Mutations in a minibinder against an ASCH domain-containing protein

The target was an ASCH domain-containing protein from Actinomycetes.

Target sequence: MSARPTAMPVRAHEMGIYKRYFDLIATGRKTTEIRVNDASRKKIKEGSLIRFRCQGDEVLTRVTRVARYANFDEMFDHESVASVNPLATREEQVNNIRQIYPPEREALGVVAIGIQLVDPPRTI

Starting binder sequence: MSEEDKKVIEEFEKLKKKFEDKLKAGNIPEAEKGRKKIRKLYKKNSKLFLKNDKLYEKFVSVFAQ

In silico complex, binder last:
Amino acid sequence: MSARPTAMPVRAHEMGIYKRYFDLIATGRKTTEIRVNDASRKKIKEGSLIRFRCQGDEVLTRVTRVARYANFDEMFDHESVASVNPLATREEQVNNIRQIYPPEREALGVVAIGIQLVDPPRTI
Amino acid sequence: MSEEDKKVIEEFEKLKKKFEDKLKAGNIPEAEKGRKKIRKLYKKNSKLFLKNDKLYEKFVSVFAQ
Repeated sequence: MSARPTAMPVRAHEMGIYKRYFDLIATGRKTTEIRVNDASRKKIKEGSLIRFRCQGDEVLTRVTRVARYANFDEMFDHESVASVNPLATREEQVNNIRQIYPPEREALGVVAIGIQLVDPPRTI
Repeated sequence: MSEEDKKVIEEFEKLKKKFEDKLKAGNIPEAEKGRKKIRKLYKKNSKLFLKNDKLYEKFVSVFAQ
């Protein structure tokens, strides 16, 4: 006899994101999110839910993959540049992310999070 | 928290509000100018942002990719 799960809802990690990148996630063009691997990011595992928010809009994603690296250069040696942002080169992406995270934050390690839309729009 | 820190947080919230209003209005050029102002404030006050997790997450959300 299998036990039913408790009534506790599955919790989603909440993340704010800029409009440009929100739109890329919502249309399936961005399938990899990248962050410094701080305490909050360490809690993200395969199967976790992430709710991305922008201006009162939201999109729900499921984590399909989590890969951790020593820094963003190593990460982009292994991760698809286009999967993170198909509209920017590797150099542009690294430069942008390092404007957010100084060296002491990057030294914590970085994480690439594979994401898939939950209940994407139907294609007829 | 120092008075200087409080003034920086107030300025950030003001800039963030203006940025969000421009973005909601569809005024992308002005929203991008707002992002540049926020980045400048962050660079000038990075110790405050990096030690205040709530403030830093708000900053990251303006730029995160």

All structures and outcomes here were computed, so every statement about binding is a prediction and not an experimental measurement.

The first mutant, S61A in the binder's third helix, was computed to be strongly unfavorable. Ser61 had rested against target Gly16 and shared a backbone hydrogen bond with target Tyr18. With alanine, the binder could not be placed reliably. Alanine has the same backbone groups, so the old contacts did not explain the result. The starting design remained the running best.

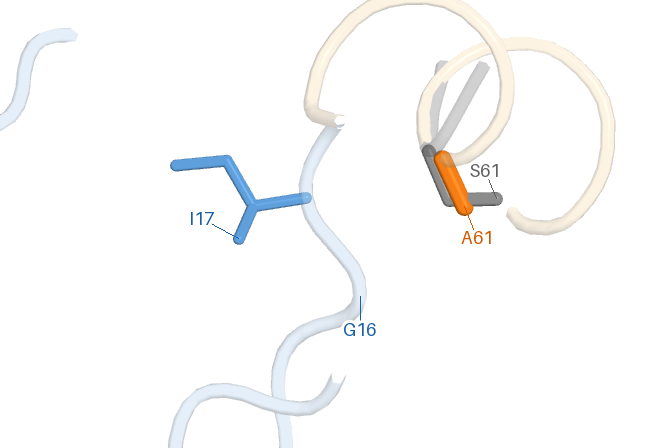
S61A overlaid on the earlier pose near target Gly16 and Ile17, with the old side chain gray, the new one orange and target residues blue. Throughout, dashed lines are the polar contacts of just the one model drawn; a bond that most other predictions lack is treated as absent in the text.

Combining F19L, Y42W and S61D left the modelled interface about as good as before. Leu19, in the first helix, only grazed the target Tyr18 that Phe19 had leaned on. In the second helix, Trp42 lay against target Pro102 instead of hydrogen-bonding to the backbone of target Ile100. Asp61 kept the serine's contacts and added a salt bridge to target Arg35. Gains and losses may have cancelled, and none of the mutations was kept.

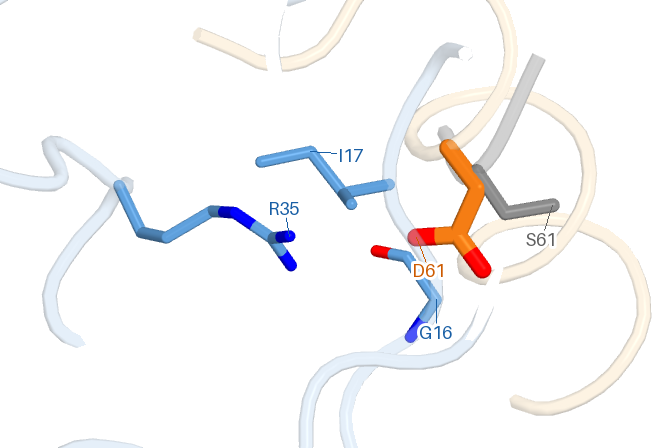
S61D with target Gly16, Ile17 and Arg35.

With Q65P, at the binder's C-terminus, the modelled interface improved. Gln65 had hydrogen-bonded to target Lys30 and Asn96 and touched Tyr21 and Gln93. Proline gave up those bonds and nestled against target Tyr21, Ile34 and Ile97, suggesting that a compact nonpolar ring suited this hydrophobic patch better than a flexible amide. This mutant became the running best.

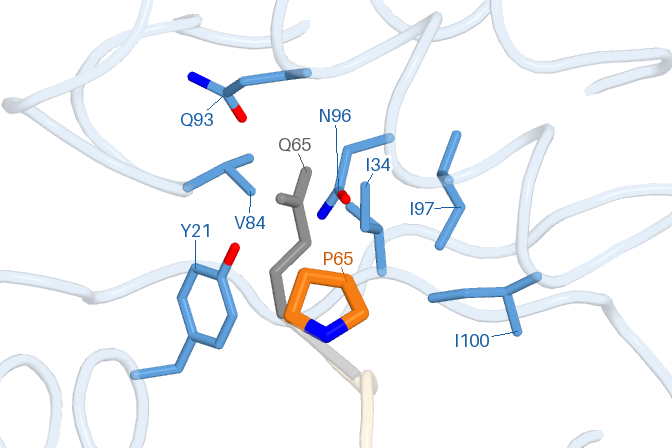
Q65P among target Tyr21, Ile34, Asn96 and Ile97.

The pair S46V and S61A was computed to be highly favorable, and both were carried forward. Ser46, in the second helix, had made no lasting contact, whereas valine brushed target Pro102. Ala61 sat against target Gly16 as the serine had. These small changes did not account for so large a gain. Since S61A alone had fared badly in the starting design, its effect may have depended on Val46 or Pro65.

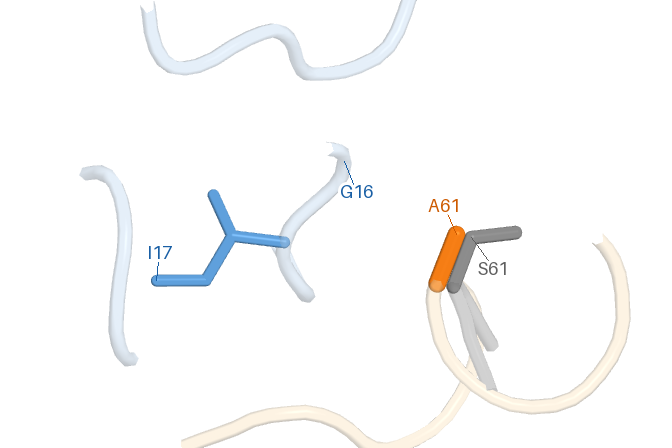
S61A beside target Gly16 and Ile17.

L50D made the modelled interface deteriorate sharply and was dropped. Leu50, in the second helix, had lain against target Pro102 and Arg105, with a backbone hydrogen bond to the arginine. No dependable pose emerged for the mutant. A short, charged side chain probably could not replace leucine's nonpolar surface, even with an arginine nearby.

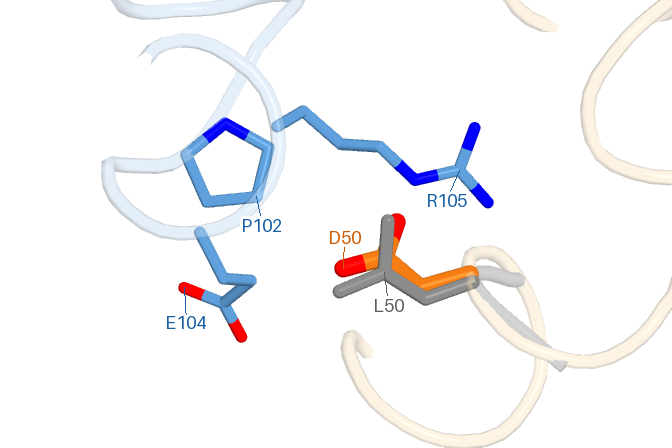
L50D overlaid on the earlier pose, with target Pro102, Glu104 and Arg105.

Y42F was computed to be roughly neutral and was not adopted. Removing the hydroxyl ended the hydrogen bond to the backbone of target Ile100, and the ring settled on target Pro102. Binder Leu50 also lost its backbone bond to target Arg105. The hydroxyl appeared dispensable, perhaps because the ring contact compensated.

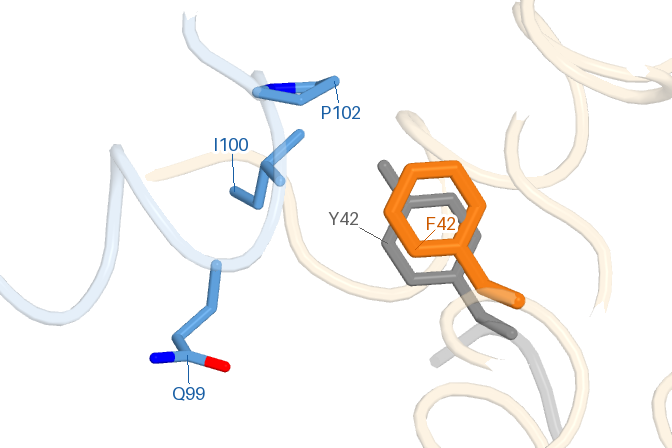
Y42F near target Gln99, Ile100 and Pro102.

The mutation E32I, in the second helix, was computed to be unfavorable. Glu32 had packed against and hydrogen-bonded to target Tyr18 while forming a salt bridge with target Arg20. Isoleucine can make neither polar interaction and held no stable contact. A backbone bond appeared between binder Ala61 and target Tyr18 but evidently did not make up the loss, so Glu32 stayed.

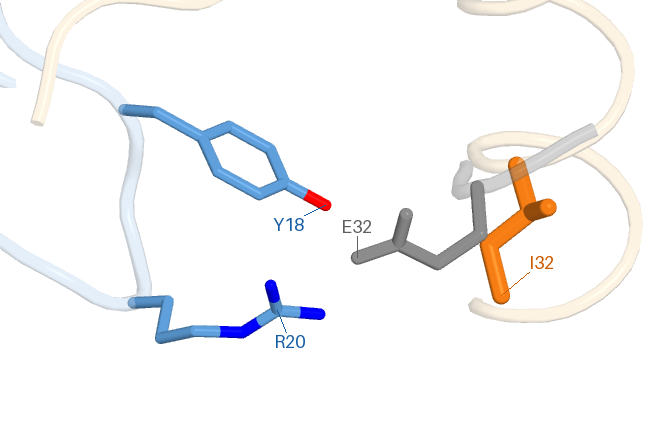
E32I with target Tyr18 and Arg20.

When E32K, Y56D and A64I were made together, the modelled interface deteriorated severely, and the set was discarded. The mutant had no trustworthy pose. Lys32 put a positive charge where glutamate had paired with target Arg20. Asp56 removed a third-helix tyrosine that had bonded to the backbone of target Ile100 and lain against Tyr101 and Arg105. Ile64 added bulk in the C-terminal loop, where alanine had lightly touched target residues including Ile17, Tyr18 and Arg35. Any of these could have contributed.

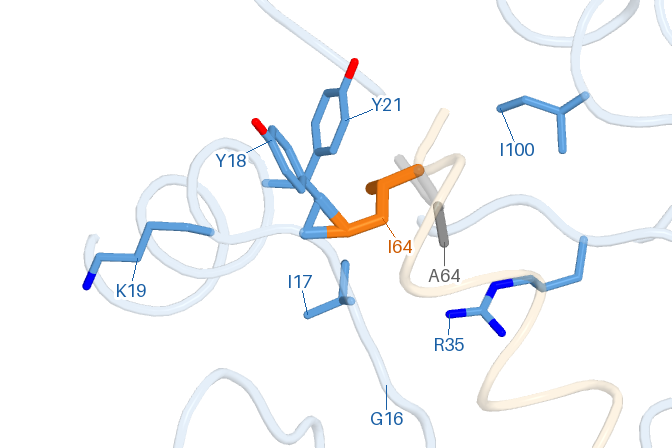
A64I among target Gly16, Ile17, Tyr18, Tyr21, Arg35 and Ile100.

The mutant carrying E20F, E32L and R39K was computed to be very unfavorable. Glu20, in the first helix, had only skimmed target Gln55, and Arg39, in the second, had rested on target Gln99. The mutant's placement was uncertain. Losing the Glu32 carboxylate was a plausible cause, given E32I, but the effects could not be separated. The running best was unchanged.

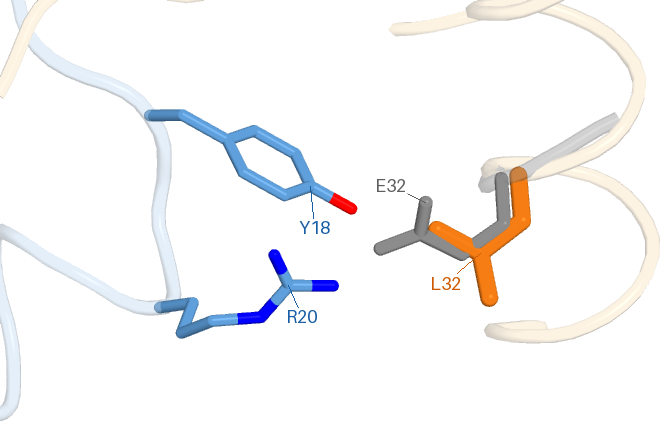
E32L overlaid on the earlier pose, with target Tyr18 and Arg20.

F59Y, in the third helix, caused the modelled interface to deteriorate. Phe59 had packed against target Ile100, while tyrosine instead hydrogen-bonded to the backbone of target Gln99. The new bond seemed a poor trade for the hydrophobic contact, and phenylalanine was retained.

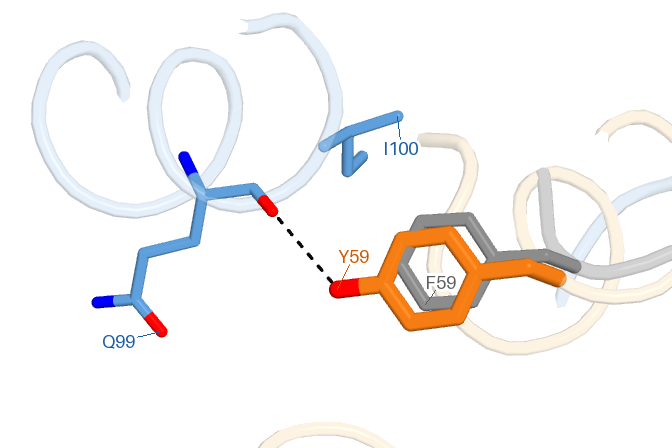
F59Y beside target Gln99 and Ile100.

A64S was computed to be markedly unfavorable and was left behind. In place of alanine's light touches, serine pressed on target Ile17 and hydrogen-bonded to target Glu33 and Arg35. The contacts alone did not explain the drop. The site may have been too enclosed for a larger side chain, or for a hydroxyl that had to shed its water.

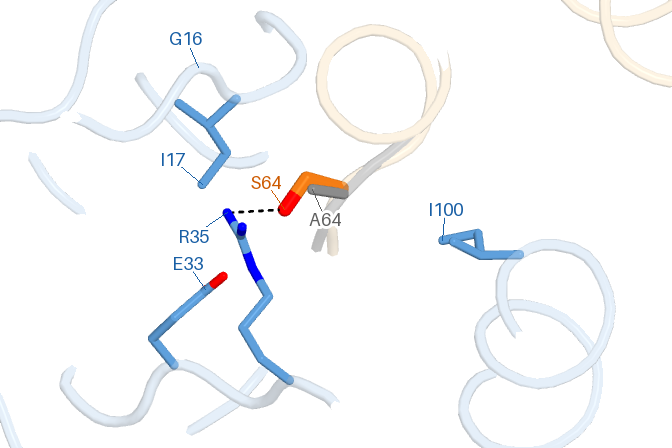
A64S with target Gly16, Ile17, Glu33, Arg35 and Ile100.

Under Y56F, E57F and A64V, the modelled interface deteriorated greatly. No reliable complex was predicted. Phe56 lacked the hydroxyl for bonding to the backbone of target Ile100. Phe57 removed a salt bridge to target Arg41, along with a likely repulsion from target Asp38. Val64 was larger than alanine, like the other substitutions there, but could not be singled out. None was carried forward.

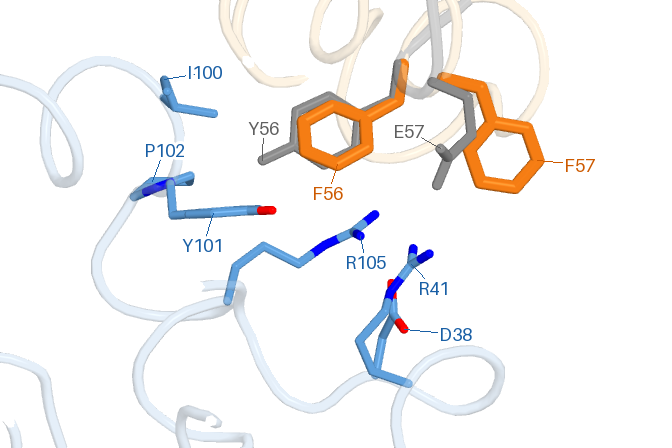
E57F and Y56F overlaid on the earlier pose, with target Asp38, Arg41, Ile100, Tyr101 and Arg105.

Together, Y42F, K43Q and V62I were computed to be favorable and gave a new running best. Phe42 again exchanged the bond to target Ile100 for packing on Pro102, and binder Leu50 again lost its backbone bond. Gln43 let go of the faint contact between Lys43 and target Gln99, while Ile62, in the third helix, grazed target Tyr18 as valine had. Since Y42F alone had been neutral, the gain presumably involved one or both of the other mutations, though the contacts did not show how.

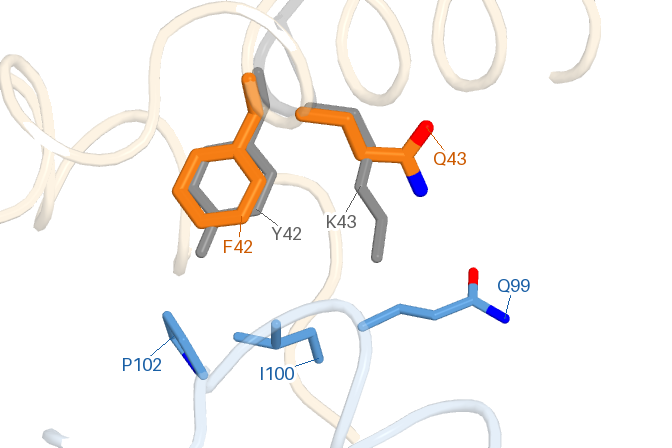
Y42F and K43Q near target Gln99, Ile100 and Pro102.

With L50Y the modelled interface deteriorated steeply, so leucine stayed. Leu50 had by then packed against target Pro102, Glu104 and Arg105. Tyrosine kept Pro102 and Arg105 but missed Glu104, and binder Glu32 stopped packing on target Tyr18. Taken with L50D, this suggested a need for leucine's shape as well as its nonpolar character.

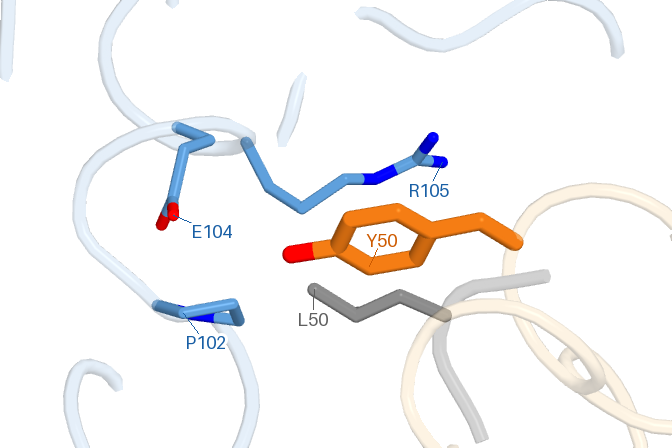
L50Y with target Pro102, Glu104 and Arg105.

E32W was computed to be strongly unfavorable and was set aside. Tryptophan found no lasting partner, forfeiting the contacts with target Tyr18 and Arg20. Binder Arg35 no longer sat close to the like-charged target Arg20, but any relief was apparently outweighed. As with isoleucine, the missing carboxylate was the likely cause.

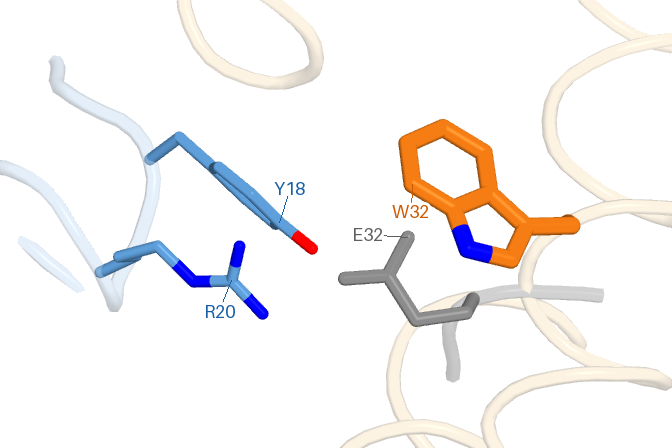
E32W beside target Tyr18 and Arg20.

The modelled interface improved with F63Q, in the third helix. Glutamine packed on target Ile100 just as phenylalanine had, and the differences lay elsewhere. Binder Arg39 gained a hydrogen bond to target Asn96 and packing on Ile100, and binder Ile28 reached target Lys19. Meanwhile binder Leu23, Val60 and Ala61 lost their packing on target Tyr18, Ile100 and Gly16, respectively. The slimmer side chain may have let the binder settle differently, and the mutation was kept.

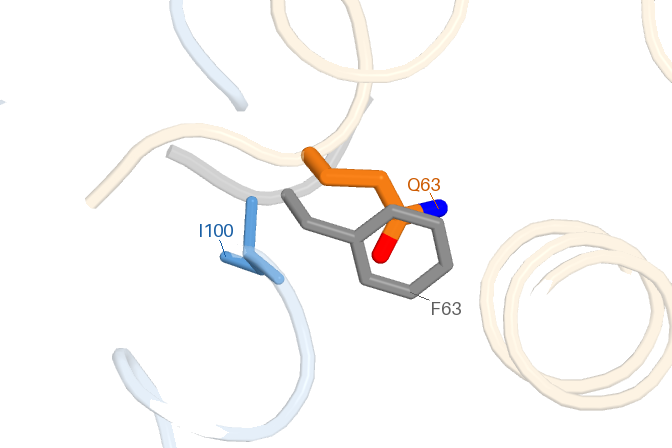
F63Q against target Ile100.

That mutant was the best design overall, carrying Y42F, K43Q, S46V, S61A, V62I, F63Q and Q65P. Its interface was predicted with confidence and was computed to be far more favorable than that of the start.

Final binder sequence: MSEEDKKVIEEFEKLKKKFEDKLKAGNIPEAEKGRKKIRKLFQKNVKLFLKNDKLYEKFVAIQAP

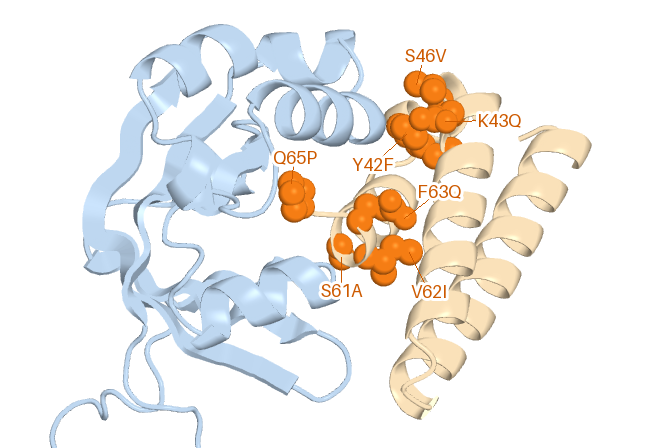
The final complex, with the target pale blue, the binder pale orange and side chains that differ from the start as orange spheres.

The predictions favored a binder that engaged both the target's Tyr18 region and its stretch from Ile100 to Arg105. At the first, they favored glutamate at binder position 32 to pair with target Tyr18 and Arg20. At the second, they favored Phe59 against target Ile100 and Leu50 against Pro102 and Arg105, with glutamine preferred to phenylalanine at 63 and either phenylalanine or tyrosine accepted at 42. Binder Tyr56 and Arg39 supplied hydrogen bonds there, although neither was tested alone. At the C-terminus, the models preferred a small alanine at 64 and proline at 65 against target Tyr21 and Ile97. They disfavored hydrophobic replacements for Glu32, aspartate or tyrosine at 50, and added hydroxyls at 59 or 64, even where those made new hydrogen bonds.